A minibinder for an F5/8 type C domain-containing protein

The surface we are looking at is made largely of beta strands. It offers backbone groups for hydrogen bonding and a hydrophobic patch with charged residues nearby. It belongs to an F5/8 type C domain-containing protein from the sea anemone Nematostella vectensis.

Here is the target: MPAYNARLNNDKAWAAGNRQNQFLQVDFGRQAAVVKIATQGHPKWALQQWVRSYTLSSSEDGQVWRDHVAASGETVFQGNTNPNGIVTNTVSPPLEGRYVRINTKKFSNFIAMRIELYGCFTVQ

And here is the starting binder, 65 residues long: MSRRRRREFRPRIDVFRDDDGNLVAVIHAKFDGPPEERRRLAENLRRLPSPDGEIRYVGVRVERL

The predicted pose of the binder on its target:
């Protein structure tokens, strides 16, 4: 198996345009709707690493992105405050697209998270 | 015309830095589709873009929901 040759650093995040925060992008391969997200920090308590807030975005083609905006106008989801607590956020209206991003905003020490997405594929 | 059951998914994604400082992701997904569709989803999940480098995927597994 080839060795991993990937490296991610602050320069790469900045080289991606105005994206100074790191993001995780997921390609579902077809149209999907995400309705809930749950997050946890790093399981090793001593590291004190978790993501405190994030936004979500979606895309049909991986090029044009739309931010999720709640009915209230809020774009920021509140995340974790400790290593092991699970924080669950309803995503309403559903985040629709083939591609989704979890865009990290605030974090403790380092970006580390365990993420569970909940949703359905929309099939024709 | 056909009636279609929505097919649920539940990916779990673990994002950490490894000992070398690289950002790595492990994707564990649950999906209620048949084996062929689960395999296809796993293949798609492995294809995350990385313009200046690659996020290191240490595993992608799609299980039955």
């Amino acid at each position: 198996m080839p060795a991993y040759n990937a490296r991610l650093n602050n320069d790469k995040a900045w080289a991606a345009g105005n994206r100074q925060n790191q993001f995780l992008q997921v390609d579902f391969g077809r149209q999907a709707a995400v309705v809930k997200i749950a997050t946890q920090g790093h399981p090793k308590w001593a590291l004190q690493q978790w993501v405190r807030s994030y936004t979500l975005s979606s895309s049909e083609d991986g090029q044009v992105w739309r931010d999720h905006v709640a009915a209230s106008g809020e774009t920021v989801f509140q995340g974790n405050t400790n290593p092991n607590g699970i924080v669950t956020n309803t995503v309403s209206p559903p985040l629709e697209g083939r591609y989704v991003r979890i865009n990290t905003k605030k974090f403790s020490n380092f970006i580390a998270m365990r993420i569970e997405l909940y949703g359905c594929f929309t099939v024709q | 015309m056909s009636r279609r059951r929505r097919r649920e998914f539940r990916p779990r994604i673990d994002v950490f830095r490894d000992d070398d400082g690289n950002l790595v992701a492990v994707i564990h997904a649950k999906f209620d589709g048949p084996p062929e569709e689960r395999r296809r989803l796993a293949e798609n999940l492995r294809r995350l873009p990385s313009p200046d480098g690659e996020i290191r995927y240490v595993g992608v597994r799609v299980e039955r929901l």

The binder's first strand runs along the target, making backbone hydrogen bonds with target Met113, Ile115, Leu117, Gly119 and Phe121. Binder Phe9 and Leu41 both rest against target Phe28 and Phe121, and binder Glu37, on the helix, forms a salt bridge with target Arg30. The loop after that helix lies over target Gln25 and Val26.

Nothing here comes from a binding measurement; every structure and every effect is computed. Each step makes substitutions in the best design so far, which I call the parent.

We begin with Asn44→Ala + Ile55→Val, which scores far below the parent. Binder Asn44, on the helix, only grazes target Asp27, Phe28 and Gly29, and binder Ile55 has no consistent partner. The variant cannot be placed reliably on the target, so we have no new contacts to inspect.

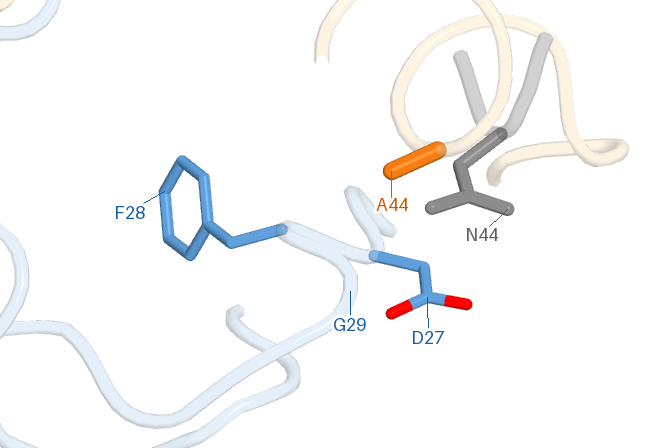
Binder Asn44→Ala, with the old side chain in gray, the new one in orange, and target Asp27, Phe28 and Gly29 in blue. Dashes in these pictures mark polar contacts in a single prediction; the text follows the consensus of the predictions, so the two can differ.

Next comes Asn44→Ala + Arg56→Pro, and the predicted effect is strongly negative. Binder Arg56 sits in a loop with no lasting hold on the target. Again no dependable complex emerges, and suspicion falls on the shared alanine.

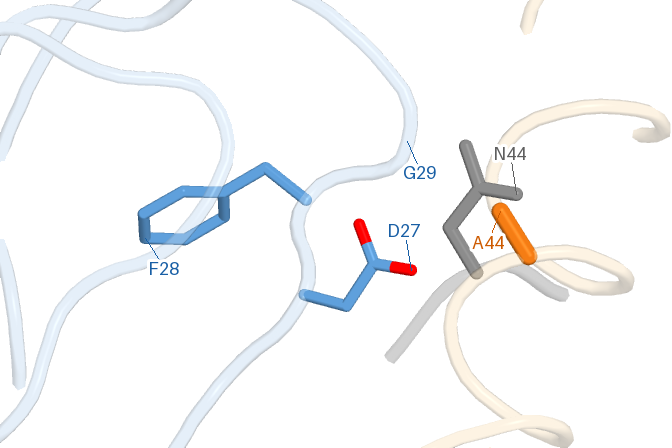
Binder Asn44→Ala beside target Asp27, Phe28 and Gly29.

On the first strand, Arg10→Lys is predicted to diminish binding sharply. The arginine forms a salt bridge with target Glu116 and a hydrogen bond with target Tyr118, and lies against both. Lysine keeps the charge, so the broad, flat guanidinium group may be what matters, although the variant's placement is too uncertain to check.

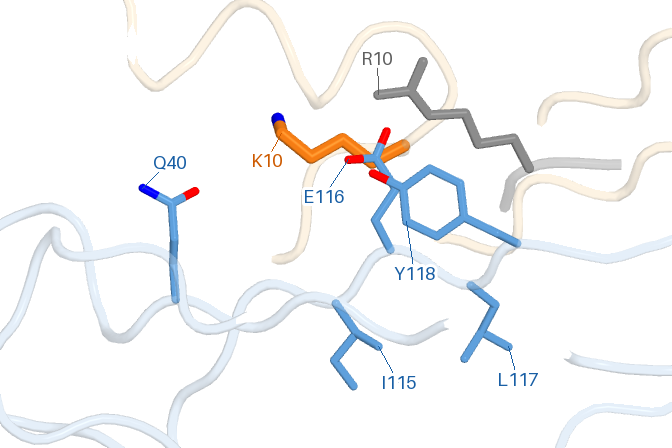
Binder Arg10→Lys, laid onto the parent's pose, near target Glu116, Leu117 and Tyr118.

With Asp52→Ser + Arg56→Gln, predicted binding is greatly reduced. Neither of these binder loop residues engages the target consistently in the parent, and the variant finds no clear position. The contacts leave this result unexplained.

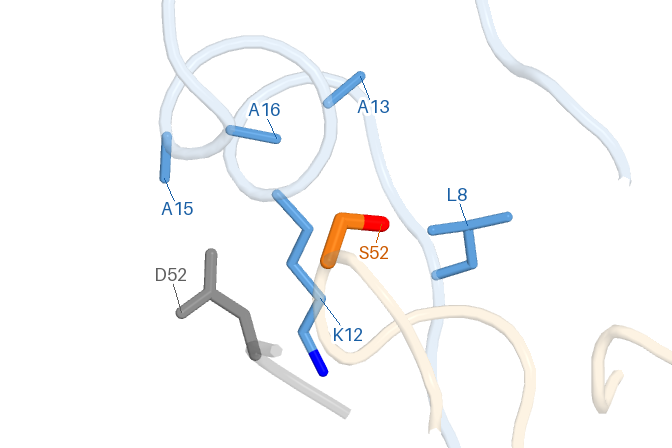
Binder Asp52→Ser, laid onto the parent's pose, with target Leu8, Lys12, Ala13, Ala15 and Ala16.

Now take Asn44→Ala alone, which is predicted to be highly deleterious. Once more the complex is poorly defined. The alanine is therefore enough to upset the starting design, though the asparagine's faint contacts hardly tell us why.

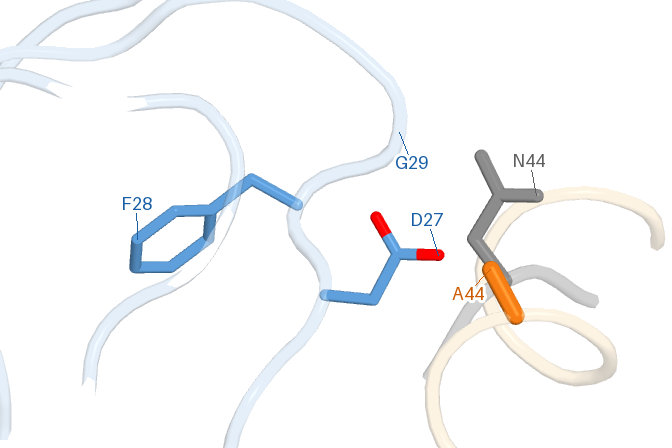
Binder Asn44→Ala with target Asp27, Phe28 and Gly29.

Pro11→Ile + Phe16→Tyr scores far above the parent and takes its place. Binder Ile11 keeps the backbone hydrogen bond to target Leu117, while its packing moves from that leucine to target Phe28. The binder's ring at position 16 leaves target His42, Pro43 and Arg114 for target Leu8, Lys12 and Ala13. Binder Phe9 gains contact with target Leu117 and Tyr118, and binder Arg5 pairs its backbone with target Val123.

Isoleucine suits a strand and has the backbone NH that proline lacks, so a more regular strand is a plausible explanation, but we cannot separate the two substitutions. Notice that binder Arg10 loses its salt bridge here, so that bridge appears dispensable.

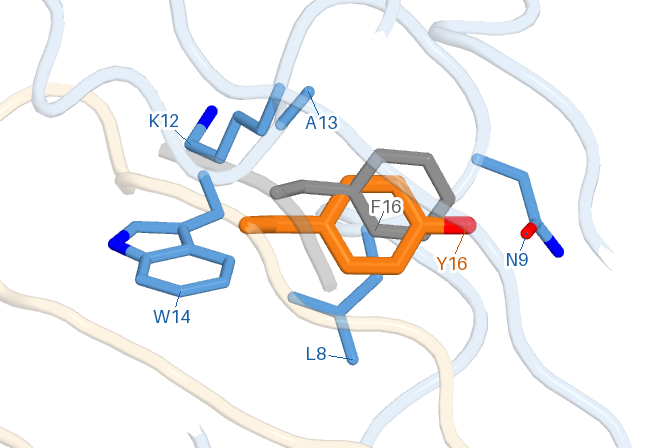
Binder Phe16→Tyr, with the old binder laid onto the new pose, near target Leu8, Lys12 and Ala13.

In the loop, Pro49→Arg is predicted to boost binding greatly, and we carry it forward. The proline simply rests on target Gln25, whereas the arginine makes a backbone-to-backbone hydrogen bond and a further hydrogen bond with it. Freeing the backbone NH may be the key. The gain comes even though binder Arg49 and Arg47 now sit near like charges, target Arg101 and Arg98 respectively.

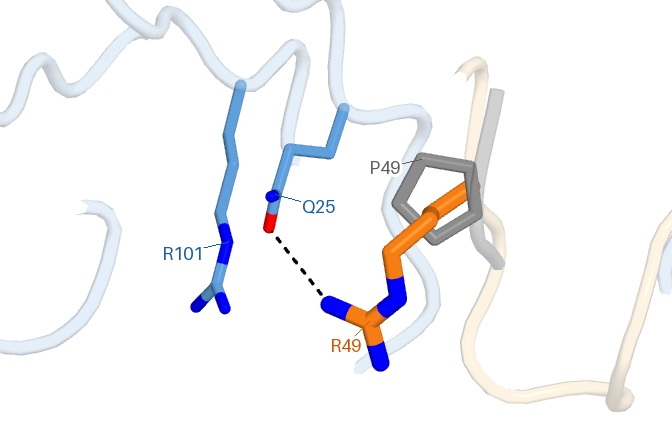
Binder Pro49→Arg beside target Gln25 and Arg101.

Arg49→Glu reverses that charge and is predicted to be neutral, so the arginine stays. Glutamate retains the backbone bond to target Gln25, while losing both the extra hydrogen bond and the like-charge pairing with target Arg101. That opposite charges fare alike supports the idea that the backbone matters most here.

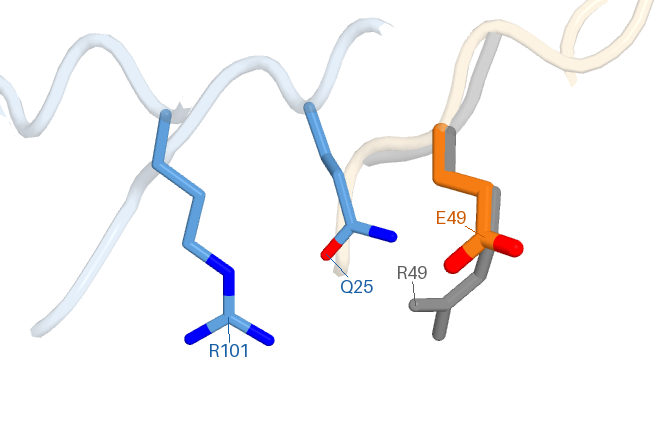
Binder Arg49→Glu beside target Gln25 and Arg101.

After Arg7→Pro, predicted binding is essentially unchanged, and we keep the parent. The proline preserves the backbone hydrogen bond with target Phe121 and also leans against that residue. Presumably this position bonds through its carbonyl, which proline still supplies.

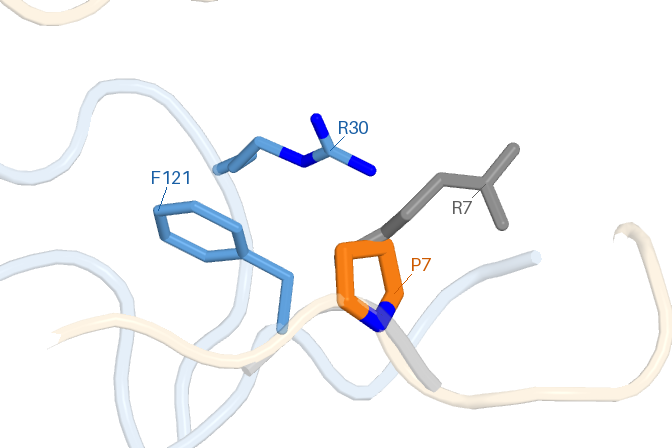
Binder Arg7→Pro with target Arg30 and Phe121.

Ile11→Leu + Asp52→Glu scores about level with the parent and is set aside. Binder Leu11 keeps isoleucine's contacts and adds packing against target Leu117, while binder Leu41 regains a contact with target Phe28. Meanwhile, binder Asp52, by now hydrogen bonded to target Gln22, gives way to a glutamate that just brushes target Ile111. The effects may cancel, or both may be small.

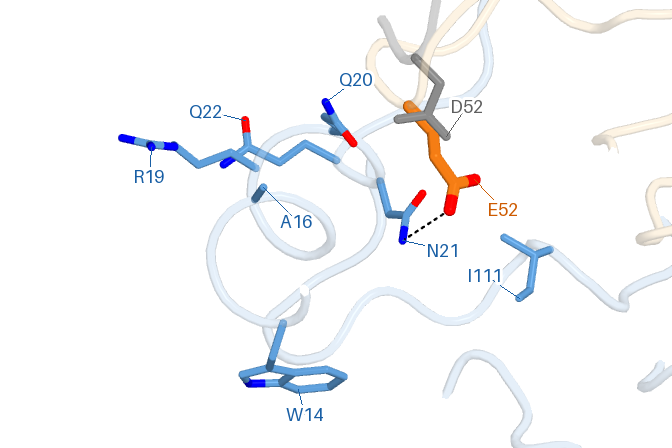
Binder Asp52→Glu among target Arg19, Asn21, Gln22 and Ile111.

For Arg6→Lys + Pro51→Met, the predicted effect is negligible, and the parent stands. Lysine lies against target Cys120 as arginine does. Methionine keeps proline's contacts with target Gln22 and Phe23, reaches target Asn21, and adds a backbone hydrogen bond to Phe23. Extra contacts, then, need not improve a prediction.

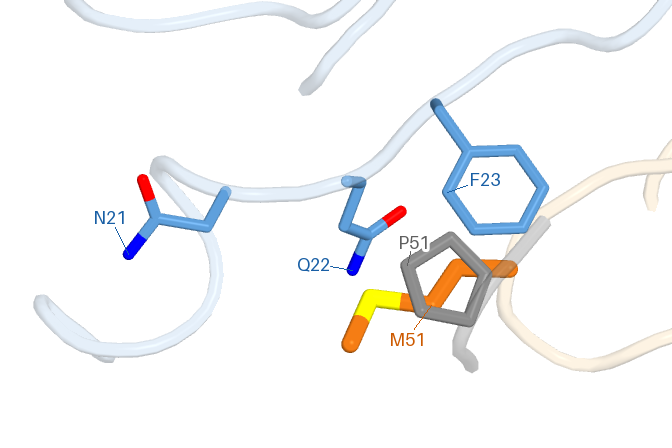
Binder Pro51→Met beside target Asn21, Gln22 and Phe23.

With Asn44→Ala + Pro51→Gly, predicted binding is improved, giving us a new parent. Binder Gly51 trades proline's packing for a backbone hydrogen bond with target Phe23, and binder Asp52 gains a backbone hydrogen bond to target Gln22. Binder Ala44 keeps contact with target Asp27 and Phe28 but loses Gly29, and binder Leu41 settles against target Phe28.

The alanine that upsets the starting design is thus tolerated in this setting. And since methionine at 51 also makes the Phe23 bond, that bond alone seems insufficient; glycine's flexibility may help the loop fit.

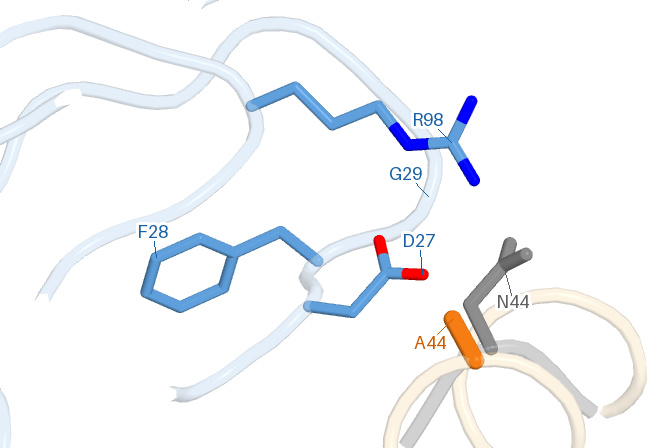
Binder Asn44→Ala with target Asp27, Phe28, Gly29 and Arg98.

Arg17→Asp is predicted to be strongly deleterious and is dropped. Neither residue holds a steady contact with the target, yet the binder shifts. Its Val15 loses the backbone bond to target Met113, its Asp14 leaves target Arg114, and its Arg7 leaves target Val123. Direct contacts cannot explain this, but another negative charge just before the binder's run of aspartates at 18 to 20 might unsettle the strand.

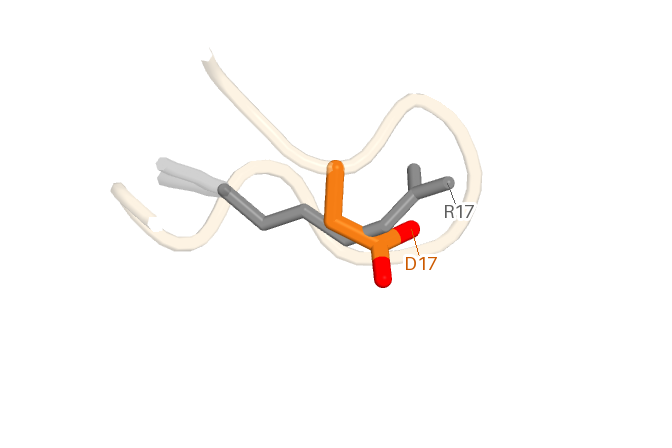
Binder Arg17→Asp, with the old binder laid onto the new pose and no target residue near enough to draw.

Arg7→Asn + Leu48→Met leaves predicted binding about the same and is not kept. Binder Asn7 maintains the backbone bond to target Phe121 and packs there instead of on target Val123. Binder Met48 holds target Leu24 but releases Val26. Binder Arg6 and Arg47 also stop packing against target Cys120 and Asp27 respectively, which suggests these contacts have some slack.

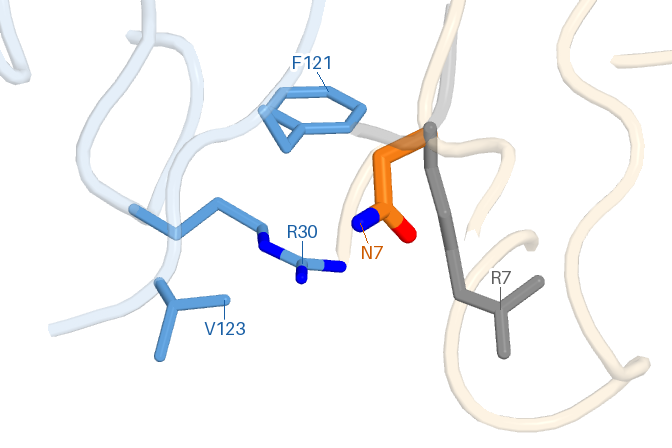
Binder Arg7→Asn with target Arg30, Phe121 and Val123.

The predicted effect of Asp14→Ser + Ala44→His is close to nil, so the parent remains. Binder Ser14 only skims target Met113 and Arg114, where aspartate lies against Arg114. Binder His44 keeps alanine's contacts, reaches target Gly29 and hydrogen bonds to target Asp27. A gain on the helix could be offsetting a loss on the strand, but this step cannot tell us.

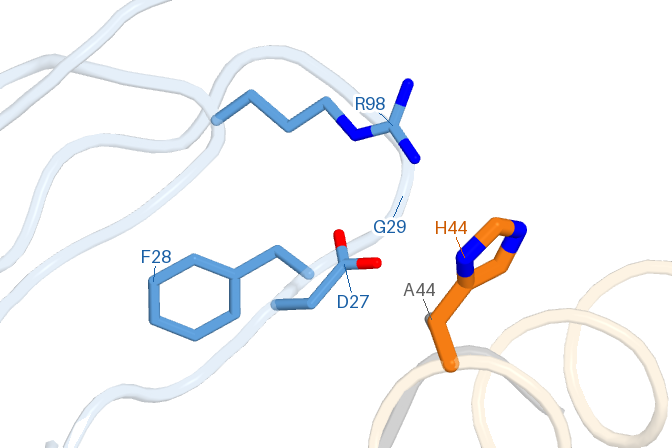
Binder Ala44→His with target Asp27, Phe28, Gly29 and Arg98.

Phe9→Tyr + Ile13→Val scores on a par with the parent, which we retain. The tyrosine keeps most of phenylalanine's contacts, giving up target Ala32 and adding a hydrogen bond to the backbone of target Ala33. Valine, another good strand former, preserves the backbone bond with target Ile115.

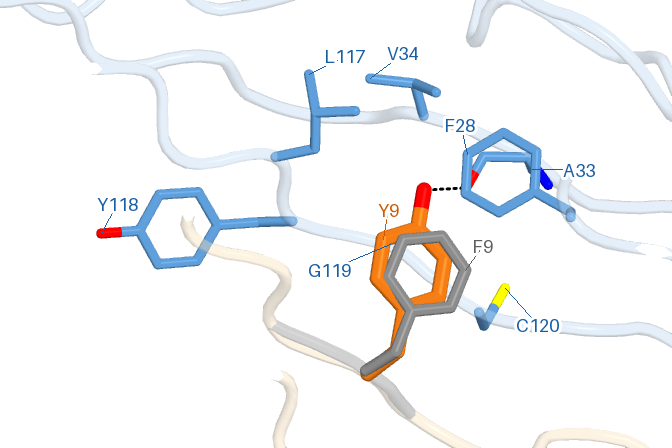
Binder Phe9→Tyr among target Phe28, Ala33, Leu117, Tyr118 and Gly119.

Ala44→Asn restores the original residue and is predicted to be neutral, so alanine stays. The asparagine hydrogen bonds to the backbone of target Phe28 and touches target Gly29 instead of Asp27. Elsewhere, binder Asp52 gains a salt bridge with target Arg19, while binder Leu41 leaves target Phe28. Because undoing the alanine costs so little, Gly51 probably accounts for the gain when the two arrive together.

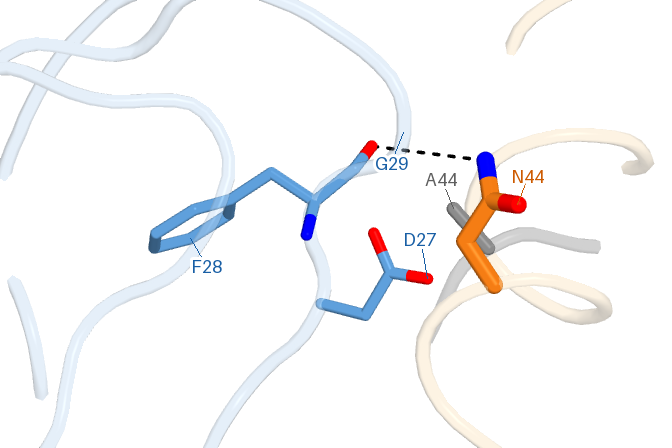
Binder Ala44→Asn beside target Asp27, Phe28 and Gly29.

The best design overall carries Pro11→Ile + Phe16→Tyr + Asn44→Ala + Pro49→Arg + Pro51→Gly. It scores far above the start, and its interface is predicted with confidence.

Here is its sequence: MSRRRRREFRIRIDVYRDDDGNLVAVIHAKFDGPPEERRRLAEALRRLRSGDGEIRYVGVRVERL

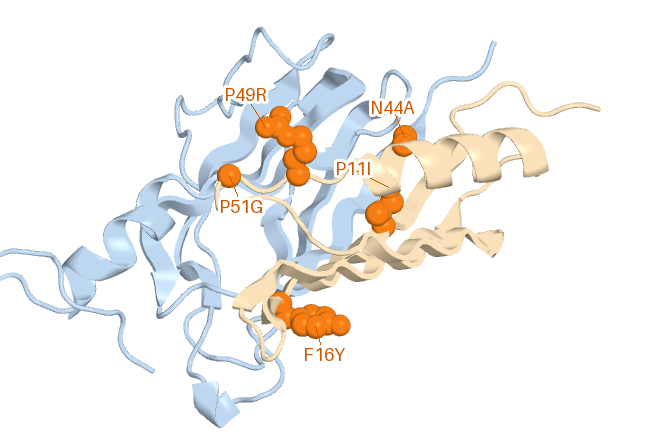
The whole final complex, with the target in pale blue, the binder in pale orange, and side chains that differ from the start as orange spheres.

So what does this target want? The predictions favor backbone pairing along two stretches. Binder positions 7, 9, 11, 13 and 15 pair with the target from Phe121 back to Met113, and binder positions 49 and 51 pair with target Gln25 and Phe23. Around target Phe28, they favor an aromatic ring at binder position 9 and isoleucine or leucine at 11, supported by binder Leu41. Tyrosine at binder position 16, which ends up against target His42, belongs to the favored combination, though its own share is unknown.

In the binder's loop, the predictions favor glycine at 51 and accept either charge at 49, while positions 7 and 44 are permissive in the improved designs. They argue against proline at 49, and less conclusively at 11 and 51, although it is tolerated at 7. They also disfavor aspartate in place of binder Arg17 and, at least in the starting design, lysine in place of binder Arg10.